# Questions to Put to a Binder of a FadR Family Regulator

The target is a FadR family transcriptional regulator from Flavobacteriaceae.

Target sequence: MKPVRIKDNIEVHNLVISKIRDYIELRNLAPGDKLPSLRSLCDTLQVSRRNVDEAIQKLEQYGLIKSVPQAGIFINTGRVLFMAIINGILSLGEDDFLSVVESRLMLENKAVFLAATRRTDEDLVEMEDILDRYKSKILSKEDALQEDLLFHLAIAKASKNTTIYAMMLQIMPKIIGIFEKTRVRDEEGFNYEVNKHDNIFNAIKNKDAEQAIKAMEFHFELLIEFCNDFKQRVV

Starting binder, our first reference: GLEEIHRRLLEIYDRSGGTDIEAIVEFLLDNFASPEALALARALAAGRDDPVKGWQFYQAFLNAYYEARARRRR

Predicted structure:
Amino acid sequence: MKPVRIKDNIEVHNLVISKIRDYIELRNLAPGDKLPSLRSLCDTLQVSRRNVDEAIQKLEQYGLIKSVPQAGIFINTGRVLFMAIINGILSLGEDDFLSVVESRLMLENKAVFLAATRRTDEDLVEMEDILDRYKSKILSKEDALQEDLLFHLAIAKASKNTTIYAMMLQIMPKIIGIFEKTRVRDEEGFNYEVNKHDNIFNAIKNKDAEQAIKAMEFHFELLIEFCNDFKQRVV
Amino acid sequence: GLEEIHRRLLEIYDRSGGTDIEAIVEFLLDNFASPEALALARALAAGRDDPVKGWQFYQAFLNAYYEARARRRR
Repeated sequence: MKPVRIKDNIEVHNLVISKIRDYIELRNLAPGDKLPSLRSLCDTLQVSRRNVDEAIQKLEQYGLIKSVPQAGIFINTGRVLFMAIINGILSLGEDDFLSVVESRLMLENKAVFLAATRRTDEDLVEMEDILDRYKSKILSKEDALQEDLLFHLAIAKASKNTTIYAMMLQIMPKIIGIFEKTRVRDEEGFNYEVNKHDNIFNAIKNKDAEQAIKAMEFHFELLIEFCNDFKQRVV
Repeated sequence: GLEEIHRRLLEIYDRSGGTDIEAIVEFLLDNFASPEALALARALAAGRDDPVKGWQFYQAFLNAYYEARARRRR
């Protein structure tokens, strides 16, 4: 019964997260506001300490809350962003891999086209700052998945379409849960990853919307090739 | 021949259920140039019933492949 027990544990885990979401919503908590202690959460929510610890750790992993030693647990994200991400976490496993990839590609191709048309100089400063952190982590052989995702989110913001941005925020938790850490170990791999991101940034900087789409498609080429291979496989 | 090399690749892959990434990487580096090695790894990844596990294998393979290649160049 091993798969069923693992699934049952995950379902309890998500139930605790949904109860924490409801608590935050009911109390209208905002960034900087303090959550009750772990003990108080156990009592209020009628769940075990272990399940609360796991839920808190997961919420912190997504950046929704921050544990400060000897001070407590605090809301770390604005309410709209918090609810979009937490509802995305709670819907994990409801979508298949190919559906998530398809939705991402559709949204990001449109977002990058609009960003190249609509970006401001402030948007470019933000994108470049994120890209510099990405390159630093790749050079240091650290996990740069978060910086990669933040870069794509900055593109969606630069599209000046708030609905596209909100949809990207809901997809982010699904992306984090599906994809492995991206690391490169030699100069060829480093240049490949950096060039993919630089090509997108330069197209947006130059306001070249058609090149921005081509650069975004090149960025996803390995993922697209994998999805195509998978769809055409013989079982 | 090439047919025997492909059979051995499948044996190495199947032996661990695709989890012995290092063995797969070393075998592909011993027997194939980069374009062929990457295409074979992608084919193995796409053959998984679970596309998430297939994609995770392919990403883990790419990380280990470039690390091992760099190591061999020293």

The structures here are computed, not measured, and so is every effect on binding, judged from how a structure prediction model scored the interface.

## Along the fourth helix

Suppose a colleague thinks the Tyr58Ile/Arg69His/Ala70Gly variant binds more poorly than the reference. Is that true? Yes, weaker binding is predicted. All three residues sit on the binder's helix 4. In the reference, Tyr58 lightly meets target Leu222, Arg69 forms a salt bridge with target Glu188, and Ala70 brushes target Asp186. The variant's complex is not placed confidently, so its new contacts can't be read, nor can the loss be pinned on one mutation.

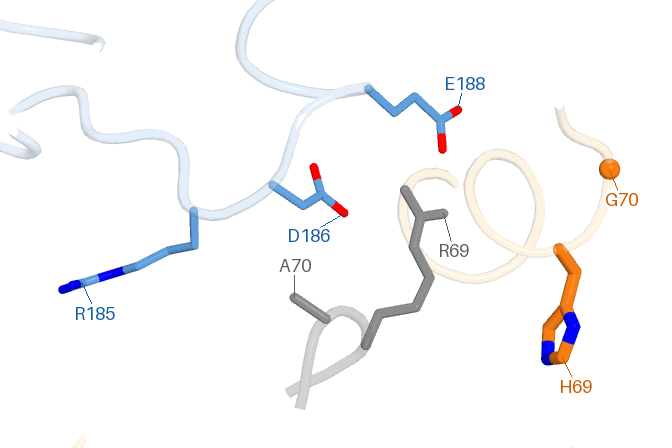
Close-up of Arg69His and Ala70Gly, old side chains gray and new ones orange, laid onto the earlier pose, with target Arg185, Asp186 and Glu188 in blue. Throughout, dashed lines are the polar contacts of just the one model drawn; some don't hold up in repeat predictions, and the text doesn't count them.

Now a single change: does Val52Ala make the binder stick better? No, it is predicted to bind less well. Val52, on helix 4, rests against target Phe97 and Ile178. Alanine is smaller and probably offers them less surface in this design, though the variant's own pose is too uncertain to show it.

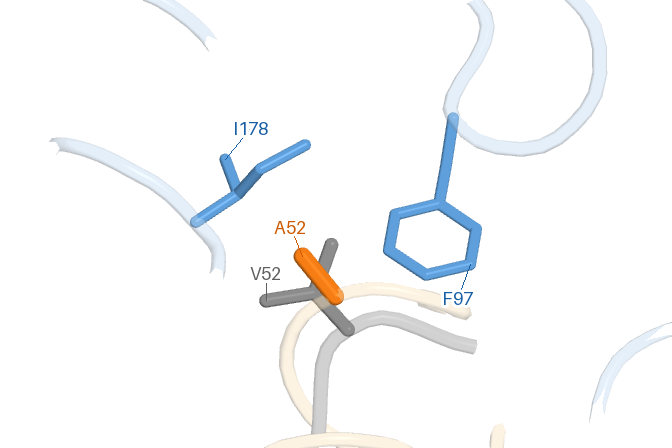
Close-up of Val52Ala, with target Phe97 and Ile178.

Does Trp55Ala/Glu67Pro do anything to binding at all? Yes, it weakens it, by prediction. On helix 4, Trp55 lies among target Phe97, Phe179, Leu222, Leu223 and Phe226, while Glu67 contacts target Arg185 and forms a salt bridge with it. Alanine gives up a large aromatic surface and proline tends to disrupt helices, so either could be to blame. Without a reliable pose, the two can't be separated.

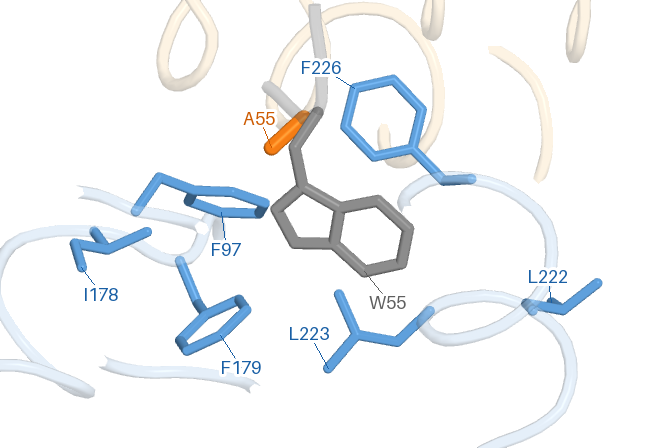
Close-up of Trp55Ala, laid onto the earlier pose, with target Phe97, Ile178, Phe179, Leu222, Leu223 and Phe226.

## Where the third helix joins in

Is the Ala43Lys/Gly47Ser/Glu67Lys variant a better binder than the reference? Yes, it is the better one by prediction, and all three mutations carry forward. On helix 3, Lys43 now just reaches target Asp229 and Ser47 lightly meets target Arg233, where neither position had a steady contact before. On helix 4, Lys67 loses Glu67's bridge to Arg185. The binder also shifts: Arg42 and Ala46 gain contact with target Phe226, and Ala46 with Phe230, while Asn63 loses a hydrogen bond to the backbone of Arg183 and Arg69 its bridge to Glu188. A positive charge near Asp229 may help, but the three mutations arrive together.

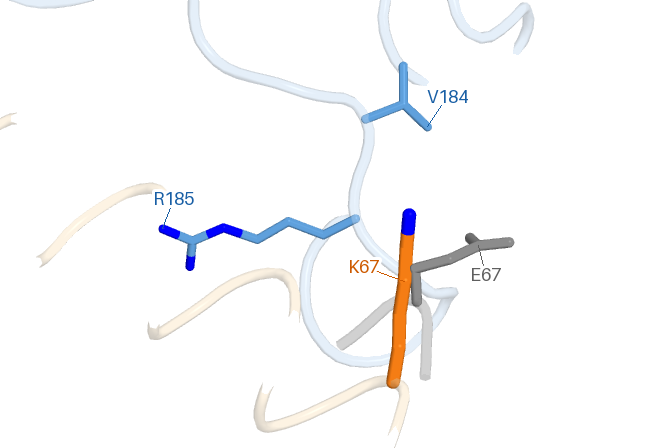
Close-up of Glu67Lys, with target Val184 and Arg185.

What happens to predicted affinity with Trp55Asn alone? It falls, and by a lot. Trp55 still sits among target Phe97, Phe179, Leu222, Leu223 and Phe226. Asparagine is small and polar, likely a poor substitute in such greasy company. No trustworthy pose emerges, but here the loss belongs to one mutation.

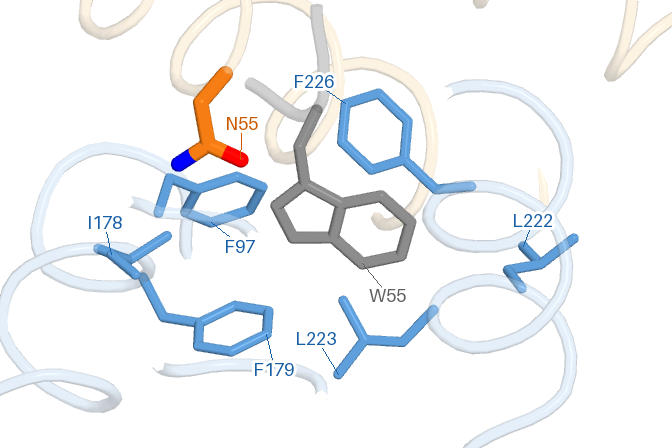
Close-up of Trp55Asn, with target Phe97, Ile178, Phe179, Leu222, Leu223 and Phe226.

Would you agree that the Ala45Phe variant binds more poorly than the reference? No, it is predicted to bind more strongly, and Phe45 stays. Curiously, this helix 3 residue touches target Phe226 more lightly than Ala45 did. Meanwhile Tyr58, on helix 4, now packs against Phe226. That neighboring gain may be part of the answer.

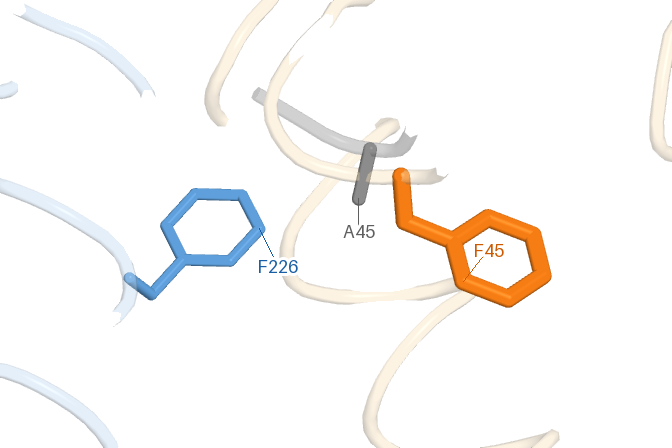
Close-up of Ala45Phe, with target Phe226.

Does Arg48Glu/Asp49Pro/Phe57Gln make the binder stick better? Yes, binding is predicted to improve, and the three mutations join the reference. Positions 48 and 49 are in the loop between helices 3 and 4. Glu48 keeps a light touch on target Phe230 but loses Arg233; Pro49 keeps Phe230 and adds a light touch on Arg233. Position 57, on helix 4, has no steady contact before or after. These small changes don't really explain the gain.

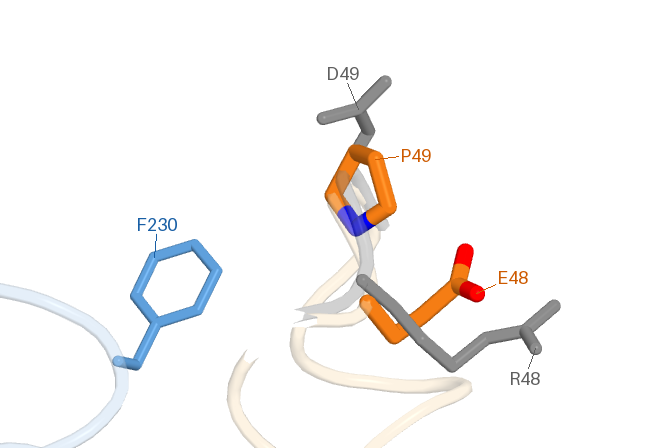
Close-up of Arg48Glu and Asp49Pro, with target Phe230.

## The far end of helix 4, and its neighbors

Does Tyr58Phe/Asn63Pro/Tyr66Lys, all on helix 4, do anything to binding? Yes, it is predicted to weaken it greatly. Phe58 still packs on target Phe226, as Tyr58 did. Pro63 swaps a light touch on Arg185 for one on Val184. Lys66 loses Tyr66's packing on target Gly189 and Phe190. The missing aromatic ring is one likely cause, a proline within the helix another, and the variant can't choose between them.

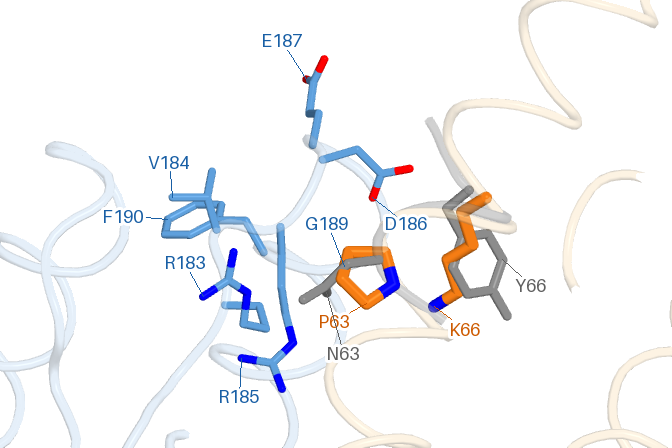
Close-up of Asn63Pro and Tyr66Lys, with target Arg183, Val184, Arg185, Asp186, Glu187, Gly189 and Phe190.

Is the Ala37Thr variant a better binder than the reference? No, the two are predicted to be on par, so the reference keeps Ala37. This helix 3 position has no steady target contact with either residue. Asn63 does gain packing on target Val184, but that doesn't translate into a predicted benefit.

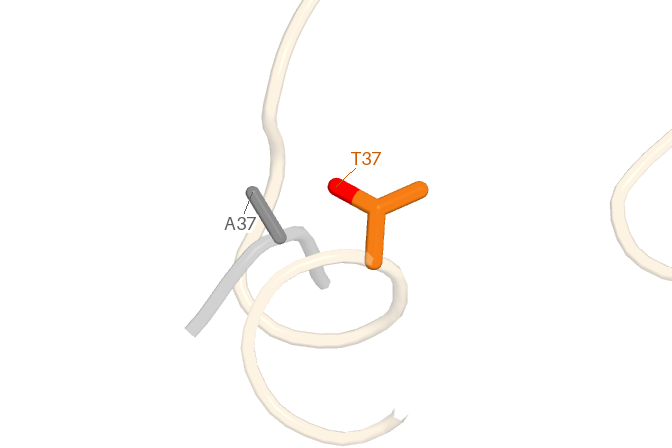
Close-up of Ala37Thr, the old binder laid onto the new pose, with no target residue close enough to be drawn.

How does predicted affinity respond to Lys43Ala/Gln57Phe/Lys67Glu? It falls. On helix 3, Lys43 packs on target Asp229, and Ala43 only grazes it. On helix 4, Lys67 lightly touches target Asp186, and Glu67 touches nothing steadily. Position 57 makes no steady contact either way. Losing two positive charges near acidic residues is a reasonable suspect, though the mutations come as a group.

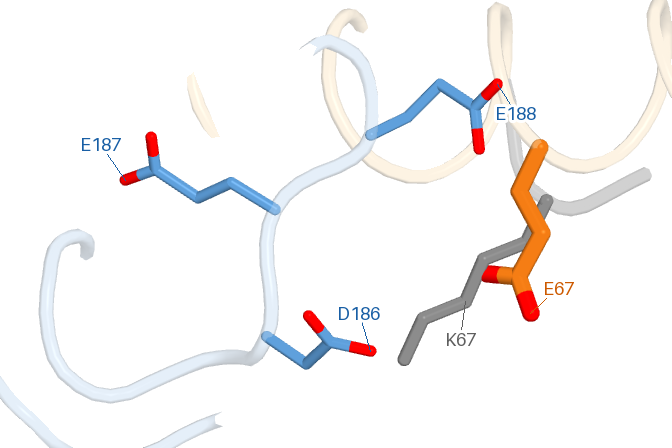
Close-up of Lys67Glu, with target Asp186, Glu187 and Glu188.

Is it true that the Ala37Thr/Val52Ala variant binds more poorly than the reference? No, stronger binding is predicted, and both mutations carry forward. Thr37 still touches nothing steadily. Ala52 keeps Phe97 but gives up Ile178. Elsewhere, Leu62 now packs on target Tyr192, and Asn63 hydrogen-bonds to the backbone of Phe190 and Tyr192. Since Ala37Thr alone is neutral in this same reference, the gain seems to need Val52Ala, by itself or paired with Thr37. Val52Ala weakened the starting design, so its effect appears to depend on its surroundings.

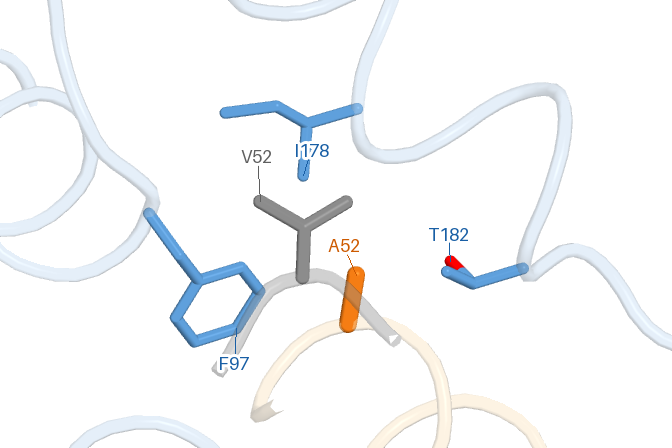
Close-up of Val52Ala, with target Phe97, Ile178 and Thr182.

## Both helices at once

Does Lys43Met/Ala46Phe/Pro51Val make the binder stick better? No, binding is predicted to be far worse. On helix 3, Lys43 packs on target Asp229, and Ala46 on Phe226, Asp229 and Phe230. Pro51, at the start of helix 4, packs on Phe97 and Phe230. Phenylalanine is much bulkier than alanine and may not fit at 46, but the uncertain pose leaves blame shared.

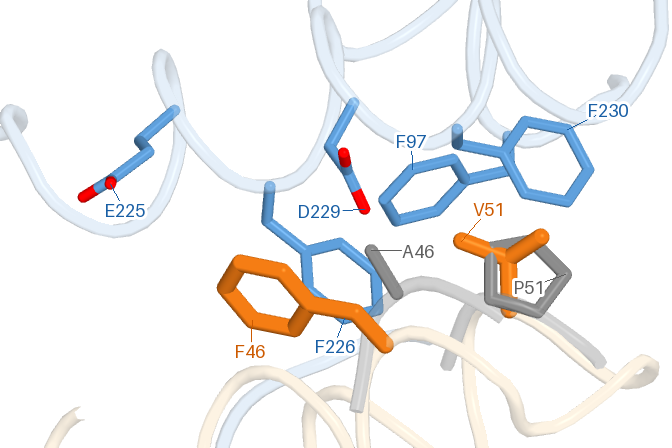
Close-up of Ala46Phe and Pro51Val, with target Phe97, Glu225, Phe226, Asp229 and Phe230.

Does Trp55Tyr/Tyr58Arg/Lys67Leu, all on helix 4, affect binding? Yes, a large weakening is predicted. Trp55 now reaches target Thr182 as well as its five hydrophobic partners, Tyr58 packs on Phe226, and Lys67 contacts Phe190 and forms salt bridges with Asp186 and Glu188. Leucine has no charge to keep those bridges, one possible reason among several. No new pose is dependable.

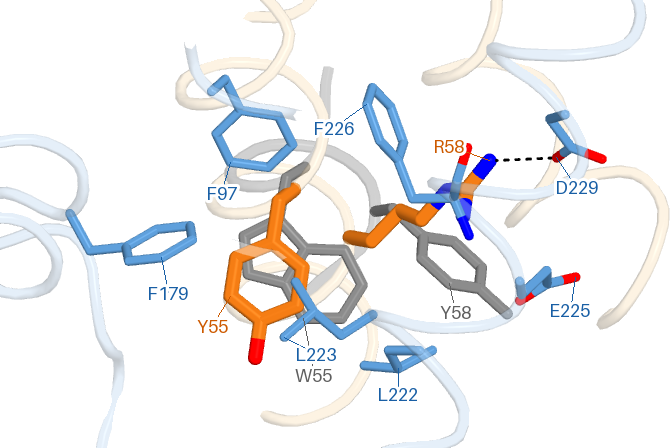
Close-up of Trp55Tyr and Tyr58Arg, with target Phe97, Phe179, Leu222, Leu223, Glu225, Phe226 and Asp229.

Is the Arg42Ala/Lys43Ile/Leu62Met version a better binder than the reference? No, it is a much poorer one by prediction. On helix 3, Arg42 forms salt bridges with target Glu225 and Asp229 and packs on Phe226, beside Lys43 on Asp229. On helix 4, Leu62 packs on Tyr192 and Leu222. Removing two positive charges from an acidic patch probably hurts, though Leu62Met may contribute, and the pose is unclear.

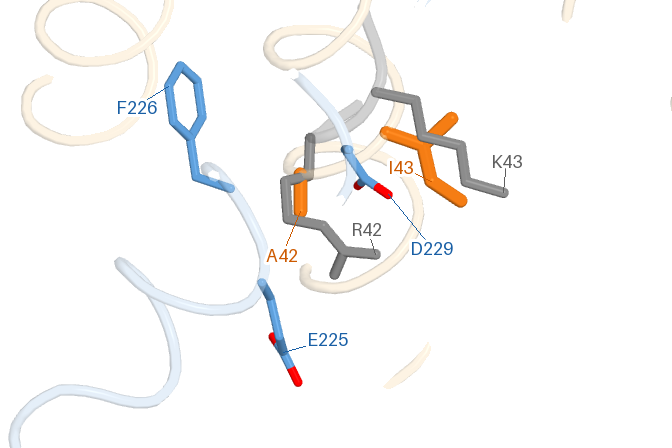
Close-up of Arg42Ala and Lys43Ile, laid onto the earlier pose, with target Glu225, Phe226 and Asp229.

And the change in predicted affinity from Pro51Ser/Gln56Leu/Tyr66Gln, again on helix 4? A steep fall. Pro51 packs on target Phe97 and Phe230, Gln56 on Thr182, and Tyr66 on Phe190 and Tyr192. Glutamine lacks the aromatic ring that Tyr66 offers its aromatic neighbors, a plausible factor, but no single mutation can be held responsible without a firm pose.

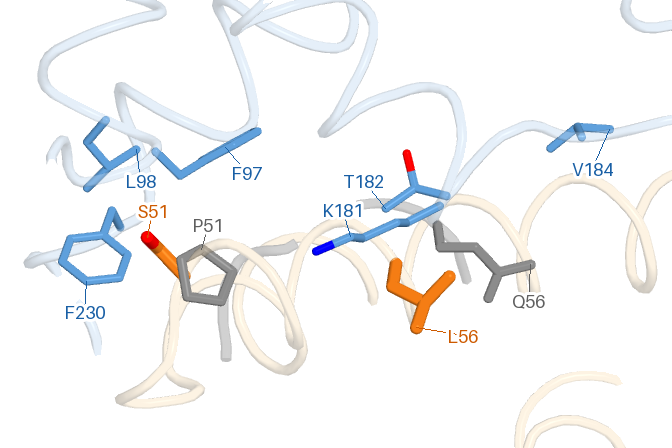
Close-up of Pro51Ser and Gln56Leu, with target Phe97, Leu98, Lys181, Thr182, Val184 and Phe230.

Does the Phe45Tyr/Ser47Ala variant, changed only on helix 3, bind more poorly than the reference? Yes, weaker binding is predicted. Directly, little changes: position 45 still grazes target Phe226, and position 47 Arg233. But the binder shifts, and helix 4 pays: Trp55 loses Thr182, Leu62 loses Tyr192, and Asn63 loses its hydrogen bond to the backbone of Phe190. Those losses may matter more than the local contacts.

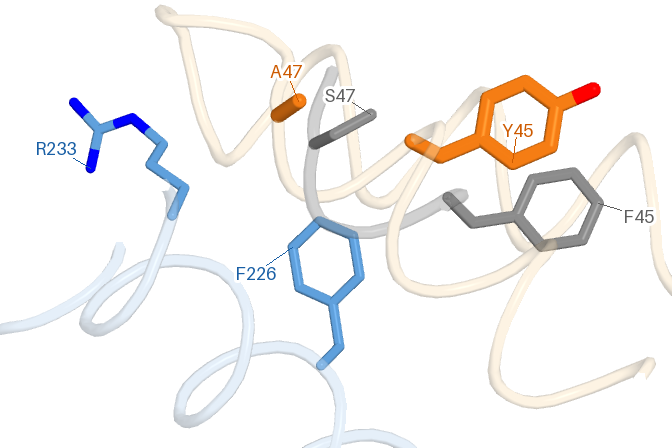
Close-up of Phe45Tyr and Ser47Ala, with target Phe226 and Arg233.

Does Tyr58Asp/Asn63Glu/Lys67Leu, on helix 4, make the binder stick better? No, it is predicted to bind far worse. Tyr58 packs on target Phe226; Asn63 packs on Val184, Phe190 and Tyr192 and hydrogen-bonds to the backbone of the last two; Lys67 bridges Asp186 and Glu188. Losing Lys67's charge likely costs something, but the pose is unreliable and the shares unknown.

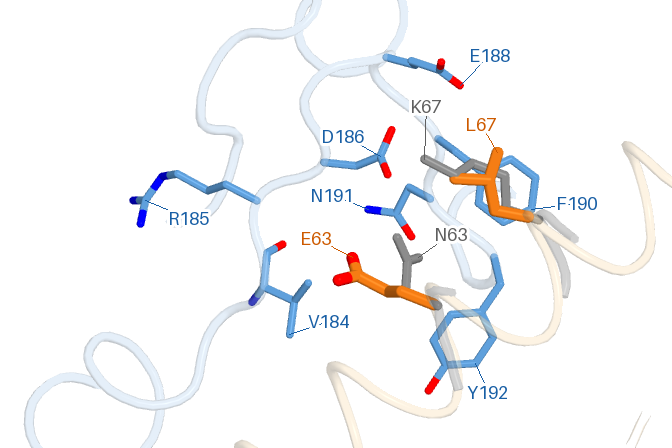
Close-up of Asn63Glu and Lys67Leu, laid onto the earlier pose, with target Val184, Arg185, Asp186, Glu188, Phe190, Asn191 and Tyr192.

## The design that stands at the end

The best design overall is the Ala37Thr/Val52Ala variant, which also carries the mutations kept before it. It is predicted to bind far better than the starting design.

Best design: GLEEIHRRLLEIYDRSGGTDIEAIVEFLLDNFASPETLALARKLFASEPDPAKGWQQYQAFLNAYYKARARRRR

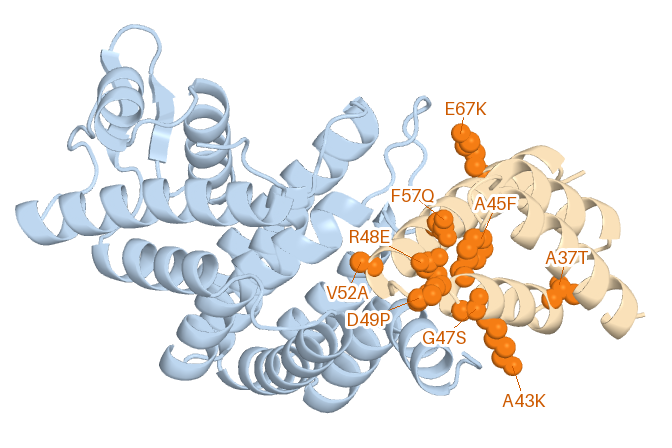
The whole complex, target pale blue and binder pale orange, with side chains that differ from the start as orange spheres.

## What this target wants from a binder

The predictions favor a large aromatic at 55, set among Phe97, Phe179, Leu222, Leu223 and Phe226. Trp55Asn alone is the clearest evidence; alanine and tyrosine also fail there, but in company.

They favor positive charge facing the target's acids: Arg42 toward Glu225 and Asp229, Lys43 toward Asp229, Lys67 toward Asp186 and Glu188. Every variant removing these from the reference is predicted to be worse, always alongside other mutations.

Aromatic tyrosines at 58 and 66 suit Phe226 and the Phe190–Tyr192 stretch, and Asn63 holds that stretch's backbone. Here too the support comes from grouped mutations. Small Ala46 and Pro51 look worth keeping, on similarly shared evidence, while Ala52 helps only in the later design.

What to avoid, then? Small or polar replacements at 55, loss of positive charge at 42, 43 or 67, and, more tentatively, proline within helix 4. And check helix 3 changes for their effect on helix 4, because a shifted pose can cost contacts far from the mutation.